Target, the DUF5082 domain-containing protein from Virgibacillus necropolis: MLSDTDFLQSAFAIISSRSSEAEEKLDRLRRAKQNILNEQSSSMSEIRNIHQPTLDALWNGSRANLYDDSRDEAHHTMESIVNDYDHYIQQIEWQITQLNLQKSALGIASSIAHTADELMEQGEEALEELSSTITDLKARLL

Starting design, a 69-residue minibinder: MSEEEEEDELFSPYAADIIDFLQQWAKRPIGALALVAASGGNPEALDKEYAKFLKILELFLPDLEEDEE

The site is a long, mostly helical face of the target. Nonpolar residues such as I47, I50, M78 and I81 occupy its middle, with W59 and Y67 toward one end and Y85, Y88 and I92 toward the other. The binder lays two helices along it, joined by a short loop.

All structures and binding outcomes here are computed, not measured. Each mutant is built from and compared with the reference, the best design so far. Substitutions are always in the binder.

## L35Q and F60I

Q: Where does the L35Q, F60I mutant stand relative to the reference?

A: Far behind in predicted binding, with no reliable pose. In the reference, L35 on the binder's first helix rests against target N35, while F60 on the second sits among target Y67, S70, R71 and A74. Glutamine adds polarity and isoleucine removes a broad, flat ring. Either could be responsible.

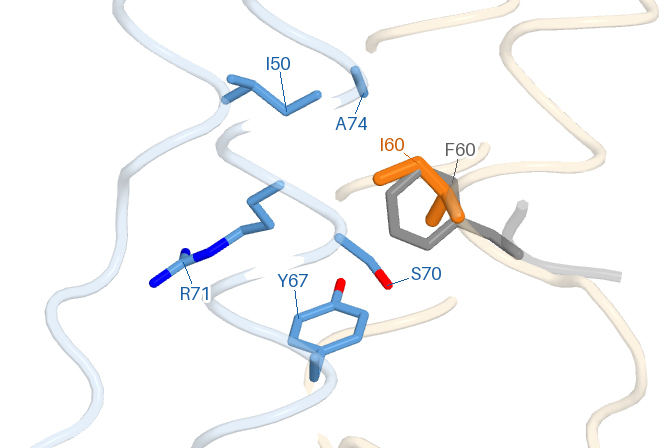
F60I beside target Y67, S70, R71 and A74, with the old side chain gray, the new one orange and target residues blue. These views use one predicted model apiece and draw its polar contacts as dashes; a bond that most other predictions lack is treated as absent in the text.

## F21R and L59E

Q: Do F21R and L59E make this a weaker binder?

A: Yes, much weaker by prediction, and the model cannot place it confidently. Binder F21, on the first helix, normally meets target N49, I50 and M78. Binder L59, on the second, meets target E73 and A74. Both substitutions put charge where a nonpolar side chain sat, and the new glutamate might also repel target E73. Their effects cannot be separated here.

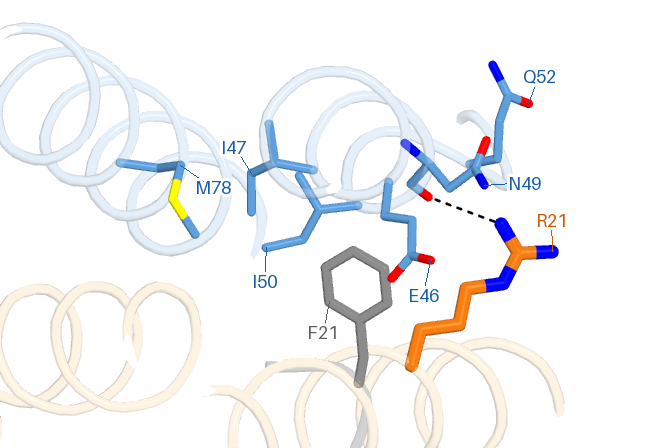
F21R with target I47, N49, I50 and M78.

## F21K and I56M

Q: Is the interaction likely to be reinforced by F21K and I56M?

A: No, it is predicted to be badly undermined, leaving no dependable pose. Binder F21 and I56 approach target M78 from different helices, with I56 also touching target A74 and T77. Methionine stays nonpolar, so the charged lysine is the more natural suspect, though this pair cannot prove it.

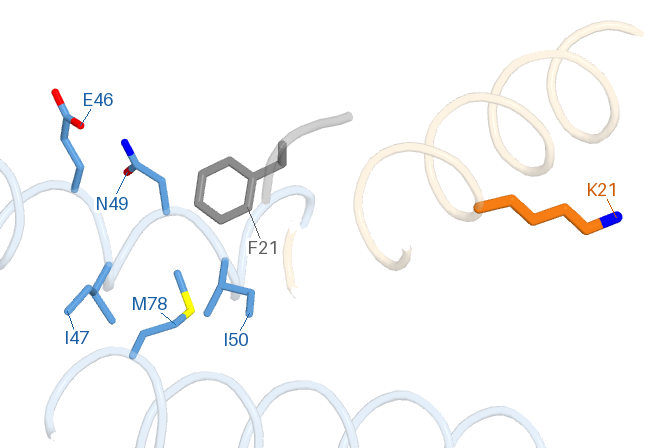
F21K, laid onto the reference pose, near target N49, I50 and M78.

## F21N

Q: Does F21N favour or disfavour binding?

A: It strongly disfavours predicted binding, and no convincing complex forms. This time the change at position 21 stands alone. Asparagine is uncharged, but too short and polar to cover target I50 and M78 as the ring does. Losing that nonpolar cover would account for the arginine and lysine mutants too.

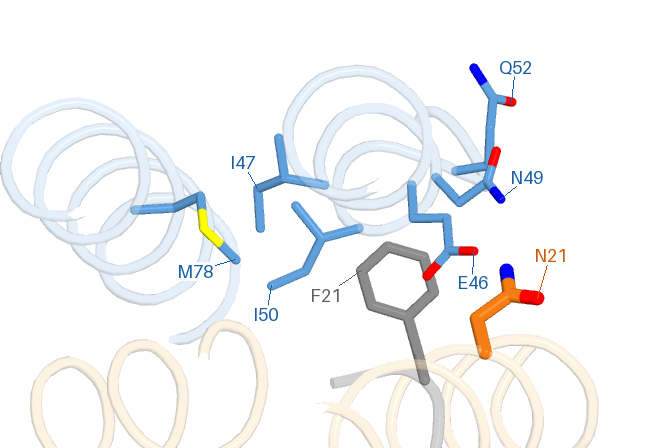
F21N facing target N49, I50 and M78.

## I18K and L22M

Q: Tighter or looser binding after I18K and L22M?

A: Much looser, the model predicts. On the binder's first helix, I18 lies against target I50 and R71. Lysine keeps I50, reaches target Y67 and hydrogen-bonds to the backbone of target Q52. One turn along, leucine's packing against target M78 gives way to methionine's faint contact with I50 and M78. A charge near target R71 or the slacker packing could outweigh the new hydrogen bond.

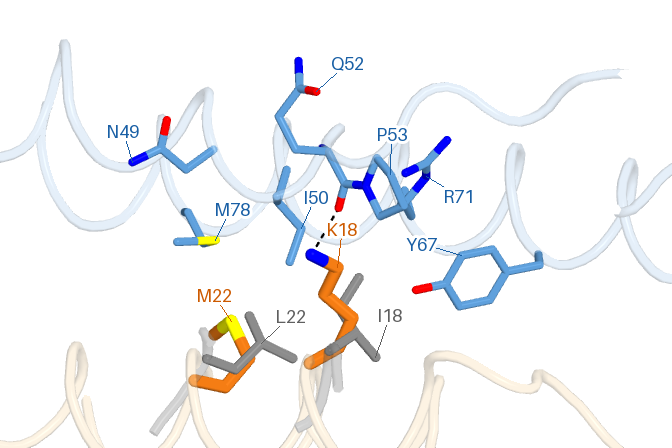
I18K and L22M among target I50, Q52, Y67, R71 and M78.

## L59Q

Q: After L59Q, does binding to the target go down?

A: Yes, predicted binding falls steeply and the pose becomes uncertain. Binder L59 covers target A74 and lies alongside target E73. Glutamine is similar in size and neutral, so charge repulsion is not needed to explain a loss here. The patch probably prefers a nonpolar partner.

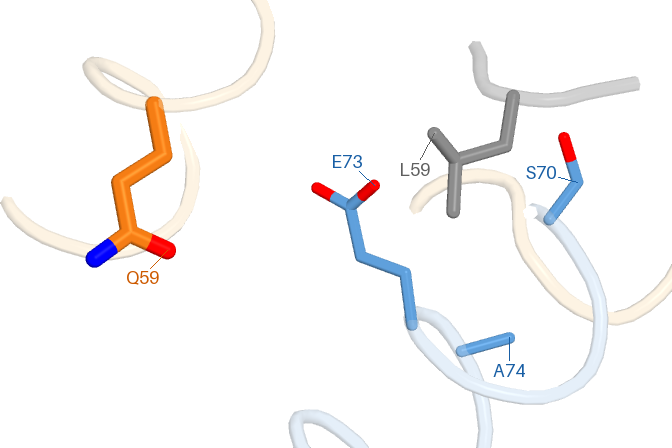
L59Q, laid onto the reference pose, beside target S70, E73 and A74.

## D8E and F60H

Q: How does the D8E, F60H mutant compare with the reference?

A: It falls far behind in predicted binding, without a trustworthy pose. Binder D8, early in the first helix, only grazes target R63, and glutamate keeps its charge. Histidine puts a smaller, polar ring where binder F60 nestles between target Y67 and A74. That seems the likelier cause, although it is not tested alone.

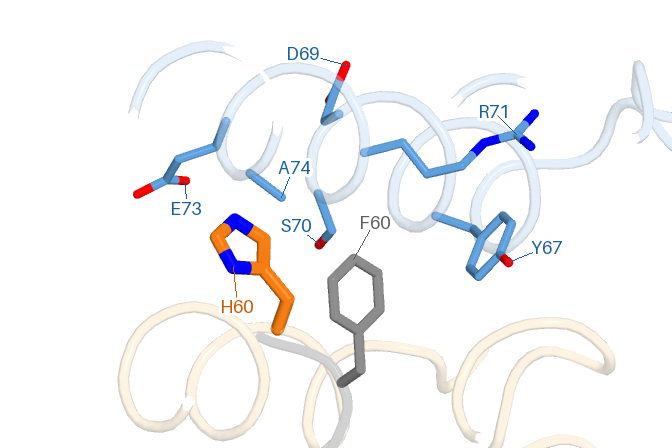
F60H, laid onto the reference pose, near target Y67, S70, R71 and A74.

## L59Y

Q: Does L59Y weaken the binder?

A: Yes, greatly, according to the model, which finds no settled pose. Tyrosine offers plenty of nonpolar surface, but it is bulky and ends in a hydroxyl. Taken with the glutamate and glutamine mutants, this suggests that the spot over target E73 and A74 suits a compact, wholly nonpolar side chain.

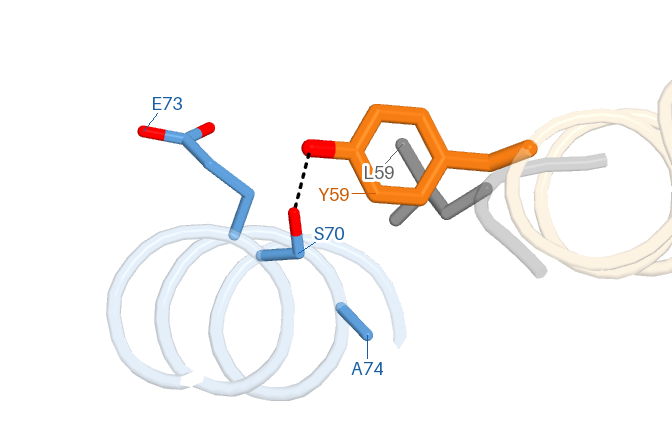
L59Y next to target S70, E73 and A74.

## F11I

Q: Is F11I likely to reinforce the interaction?

A: Yes, the prediction improves, and this mutant becomes the reference. Binder F11, on the first helix, has no consistent target contact. With isoleucine there, the binder's backbone hydrogen-bonds to target R63, and distant binder K48 gains a salt bridge with target D84. Neither involves the new side chain, so the benefit may come from a small change in how the binder sits.

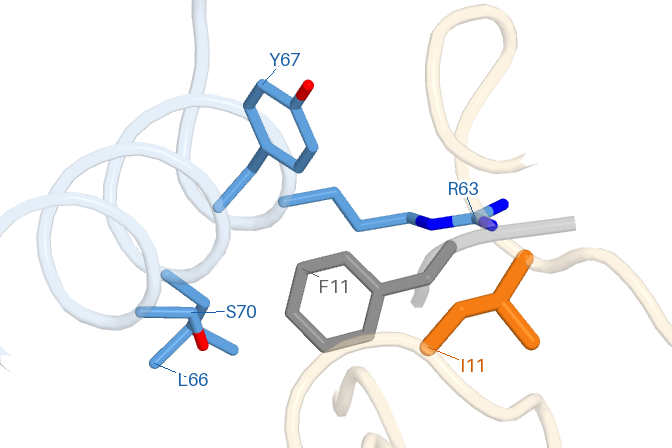
F11I near target R63, L66, Y67 and S70.

## F60Y

Q: Does F60Y work for or against binding?

A: Heavily against it in the prediction, with no credible pose. Binder F60 is surrounded by target Y67, S70, R71 and A74, and tyrosine adds just one hydroxyl, which may find neither room nor a partner. Together with the isoleucine and histidine mutants, this points to a niche that favours phenylalanine's shape and nonpolar character.

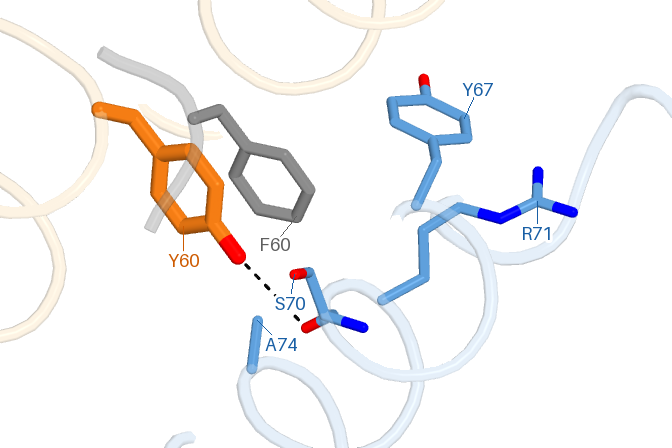
F60Y among target Y67, S70, R71 and A74.

## A45H and E49F

Q: Is binding tighter or looser with A45H and E49F?

A: Far looser in the model, which cannot settle on a complex. Both positions lie on the binder's second helix, against target Y88. Binder E49 hydrogen-bonds to that tyrosine and touches target I81 and D84. Phenylalanine removes the like-charge pairing with D84, but also the hydrogen bond, while histidine needs much more room than alanine. Crowding or the lost bond could explain the result.

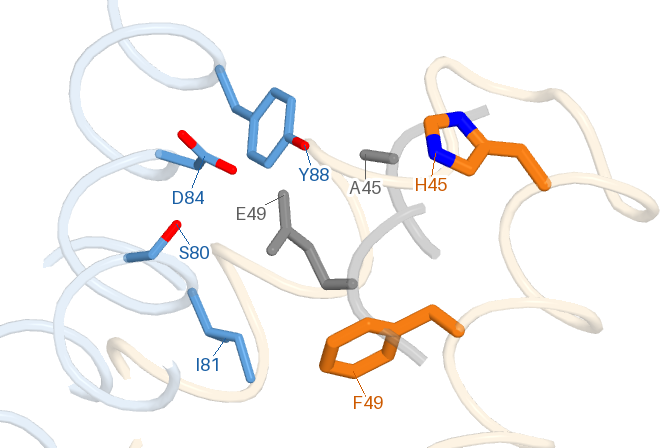
A45H and E49F, laid onto the reference pose, by target I81, D84 and Y88.

## L22E

Q: Does binding drop after L22E?

A: Yes, it is predicted to drop sharply, and the pose is no longer reliable. Binder L22 rests on target M78 in the nonpolar middle of the site. Burying a carboxylate there would strip away its water with little in return, a plausible reason for the loss.

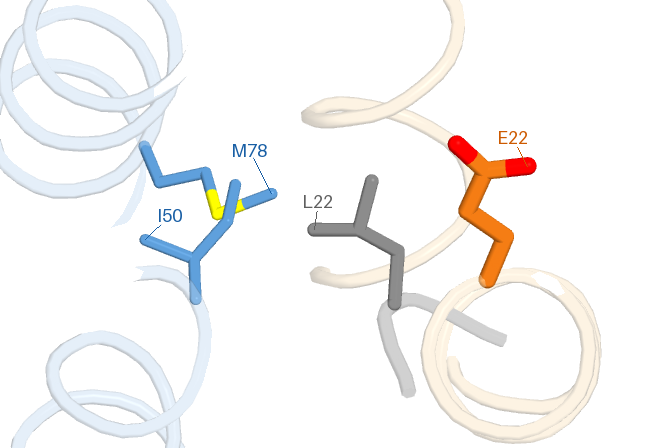
L22E beside target I50 and M78.

## I18V and P29A

Q: Where do I18V and P29A leave the binder relative to the reference?

A: Ahead in predicted binding, so both are carried into the new reference. Binder I18 packs against target I50, Y67 and R71, whereas valine only brushes these and Q52. Further along the first helix, P29 touches target S43 and makes a backbone hydrogen bond to target Y85. Alanine just skims target E39 and Y85.

These lighter contacts do not explain a gain, but the neighbours shift too. Binder F21 picks up target E46 and I47, and binder L22 picks up target I50, while binder W25 loses contacts with target S43 and V82. A smaller side chain, or a helix freed of proline, may let the middle settle closer. Neither substitution can take the credit alone.

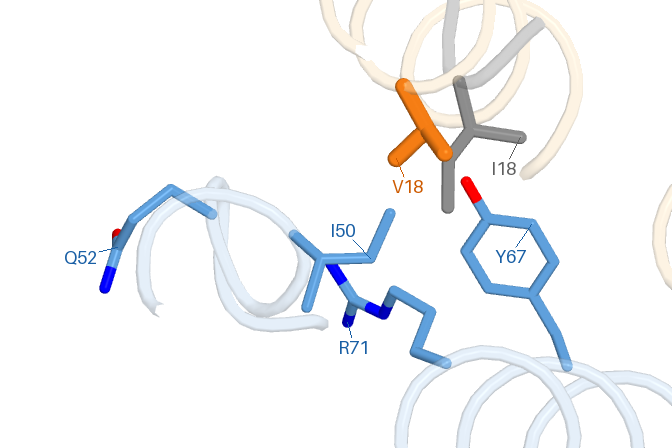
I18V with target I50, Q52, Y67 and R71.

## E69S

Q: Does E69S make the binder weaker?

A: No, predicted binding is about unchanged, and the reference stays. Position 69 is the binder's last residue, and neither side chain there holds on to the target. Binder F60 gains a contact with target I50, to no evident benefit.

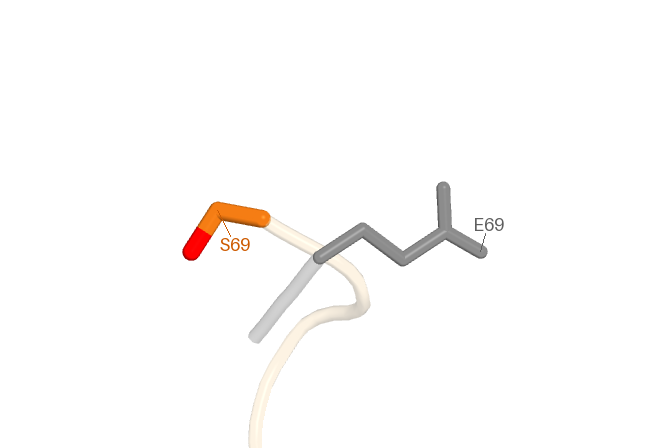
E69S, with no target residue close enough to draw.

## L64N

Q: Is L64N likely to strengthen the interaction?

A: No, the model leaves it much as it is, and the substitution is not kept. Position 64, late in the binder's second helix, has no lasting target contact as leucine or asparagine. Binder K52 stops packing against target S80, apparently at little cost.

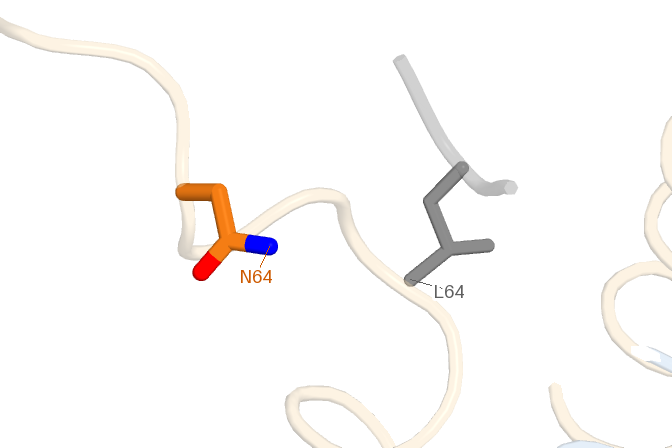
L64N, with the old binder laid onto the new pose and no target residue near enough to show.

## L10A

Q: Does L10A favour or disfavour binding?

A: Neither, by prediction, so the reference stands. Position 10 on the binder's first helix does not engage the target before or after, which probably explains why trimming it matters so little.

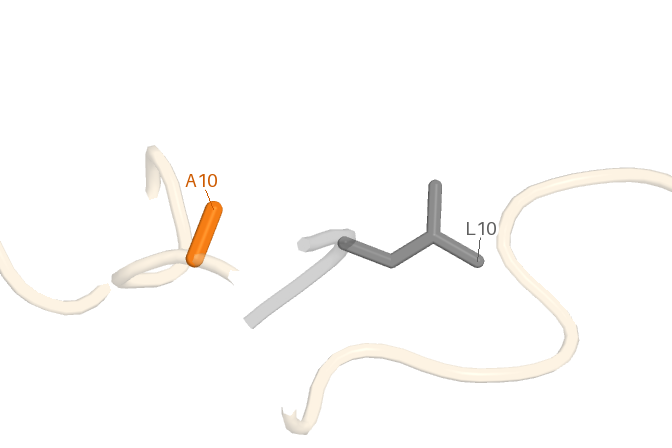
L10A, with the old binder laid onto the new pose and no target residue in range.

## L33S and K52P

Q: Tighter or looser after L33S and K52P?

A: Predicted binding is far looser, with no dependable pose. Binder L33, on the first helix, leans on target Y85 and Y88, and serine is too small and polar to replace it. Binder K52 lies along target T77 and I81, hydrogen-bonds to target S80 and forms a salt bridge with target D84. Proline cannot make those bonds and may kink the second helix. Either change could be enough.

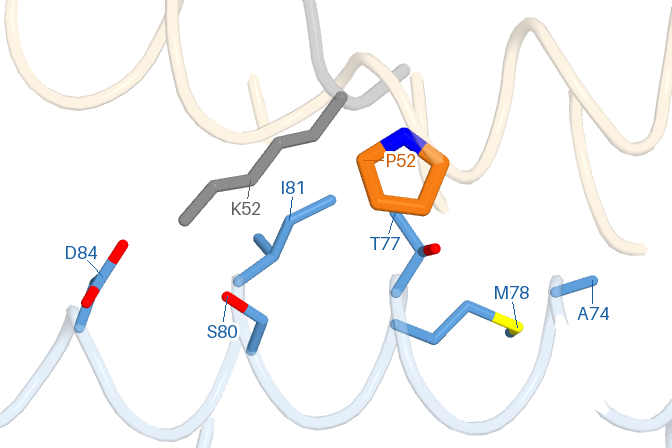
K52P, laid onto the reference pose, near target T77, S80, I81 and D84.

## D8K

Q: Does binding go down with D8K?

A: No, it stays roughly level in the model, and the reference is retained. Binder D8 has no regular target partner in this reference, and lysine finds none either. Even reversing the charge seems to go unnoticed.

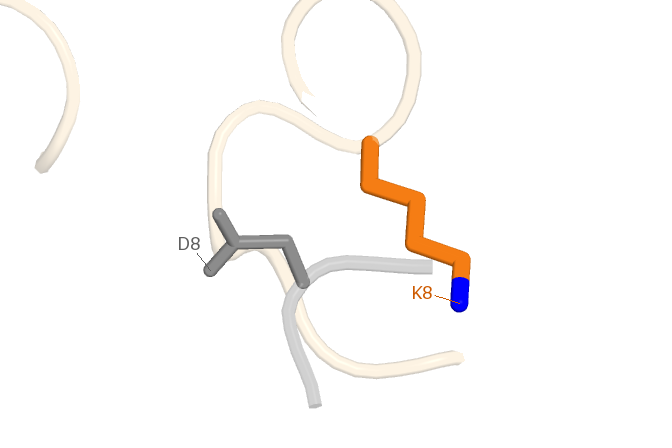
D8K, with the old binder laid onto the new pose and no target residue close by.

## G40L and D63G

Q: How does the G40L, D63G mutant stand against the reference?

A: About level in predicted binding, so neither substitution is kept. In the binder's loop, G40 makes a backbone hydrogen bond to target Q95, whereas leucine packs against target Q91, I92 and Q95. Binder G41 loses its own bond to Q95, and binder N42 its packing on target Y88 and Q91. Meanwhile, binder K48 pairs with target D84 and binder E49 touches target I81. The gains and losses may simply cancel. Position 63, on the binder's second helix, has no stable target contact either way.

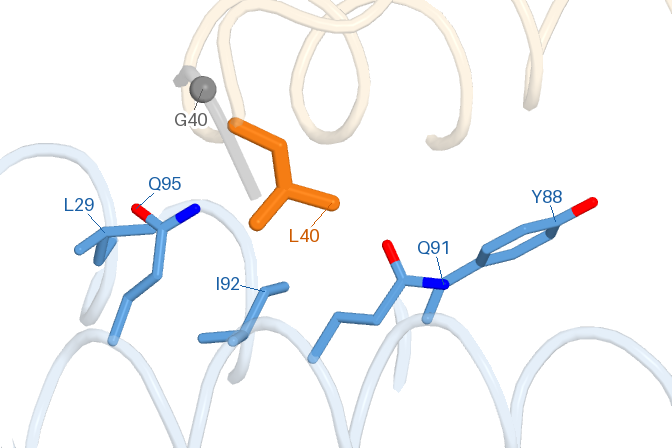
G40L beside target Q91, I92 and Q95.

## What this target wants

The best design carries F11I, I18V and P29A: MSEEEEEDELISPYAADVIDFLQQWAKRAIGALALVAASGGNPEALDKEYAKFLKILELFLPDLEEDEE

Its modelled interface is confident, and its predicted binding is far better than the starting design's.

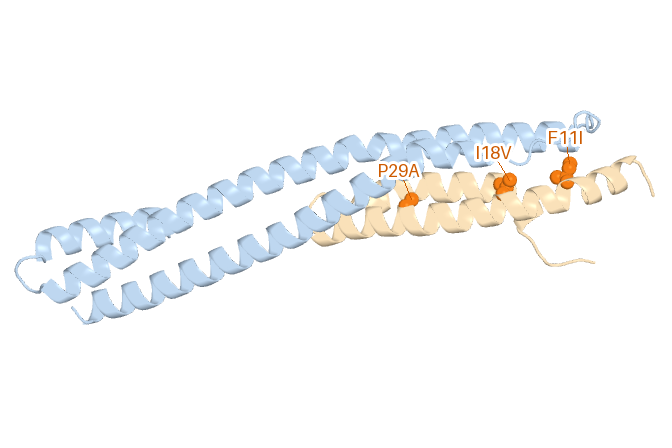
The final complex, with the target pale blue, the binder pale orange and side chains that differ from the start as orange spheres.

The predictions favour nonpolar cover over the target's I47, I50 and M78, supplied by binder F21, L22 and W25, with I56 alongside. Toward target Y67 and A74, they favour phenylalanine at binder position 60 and a compact nonpolar residue such as leucine at 59. Single substitutions support 21, 22, 59 and 60 most directly.

At the other end, the model keeps binder L33 and little A45 against target Y88. Polar links complete the interface: binder E49 to target Y88, binder K52 to target S80 and D84, binder R28 to target E39 and E46, and the binder's loop backbone to target Q95. These, like binder W25 and Y14 (against target W59 and Y67), are never changed alone, so their individual worth is less certain.

The predicted gains come from smaller nonpolar residues at positions with modest or no direct contact: isoleucine at binder 11, and valine at 18 together with alanine at 29. Binder positions 8, 10, 64 and 69 tolerate the changes tried. The predictions argue against charged or polar groups on the nonpolar patches, extra bulk at 59 or 60, and probably proline within the second helix.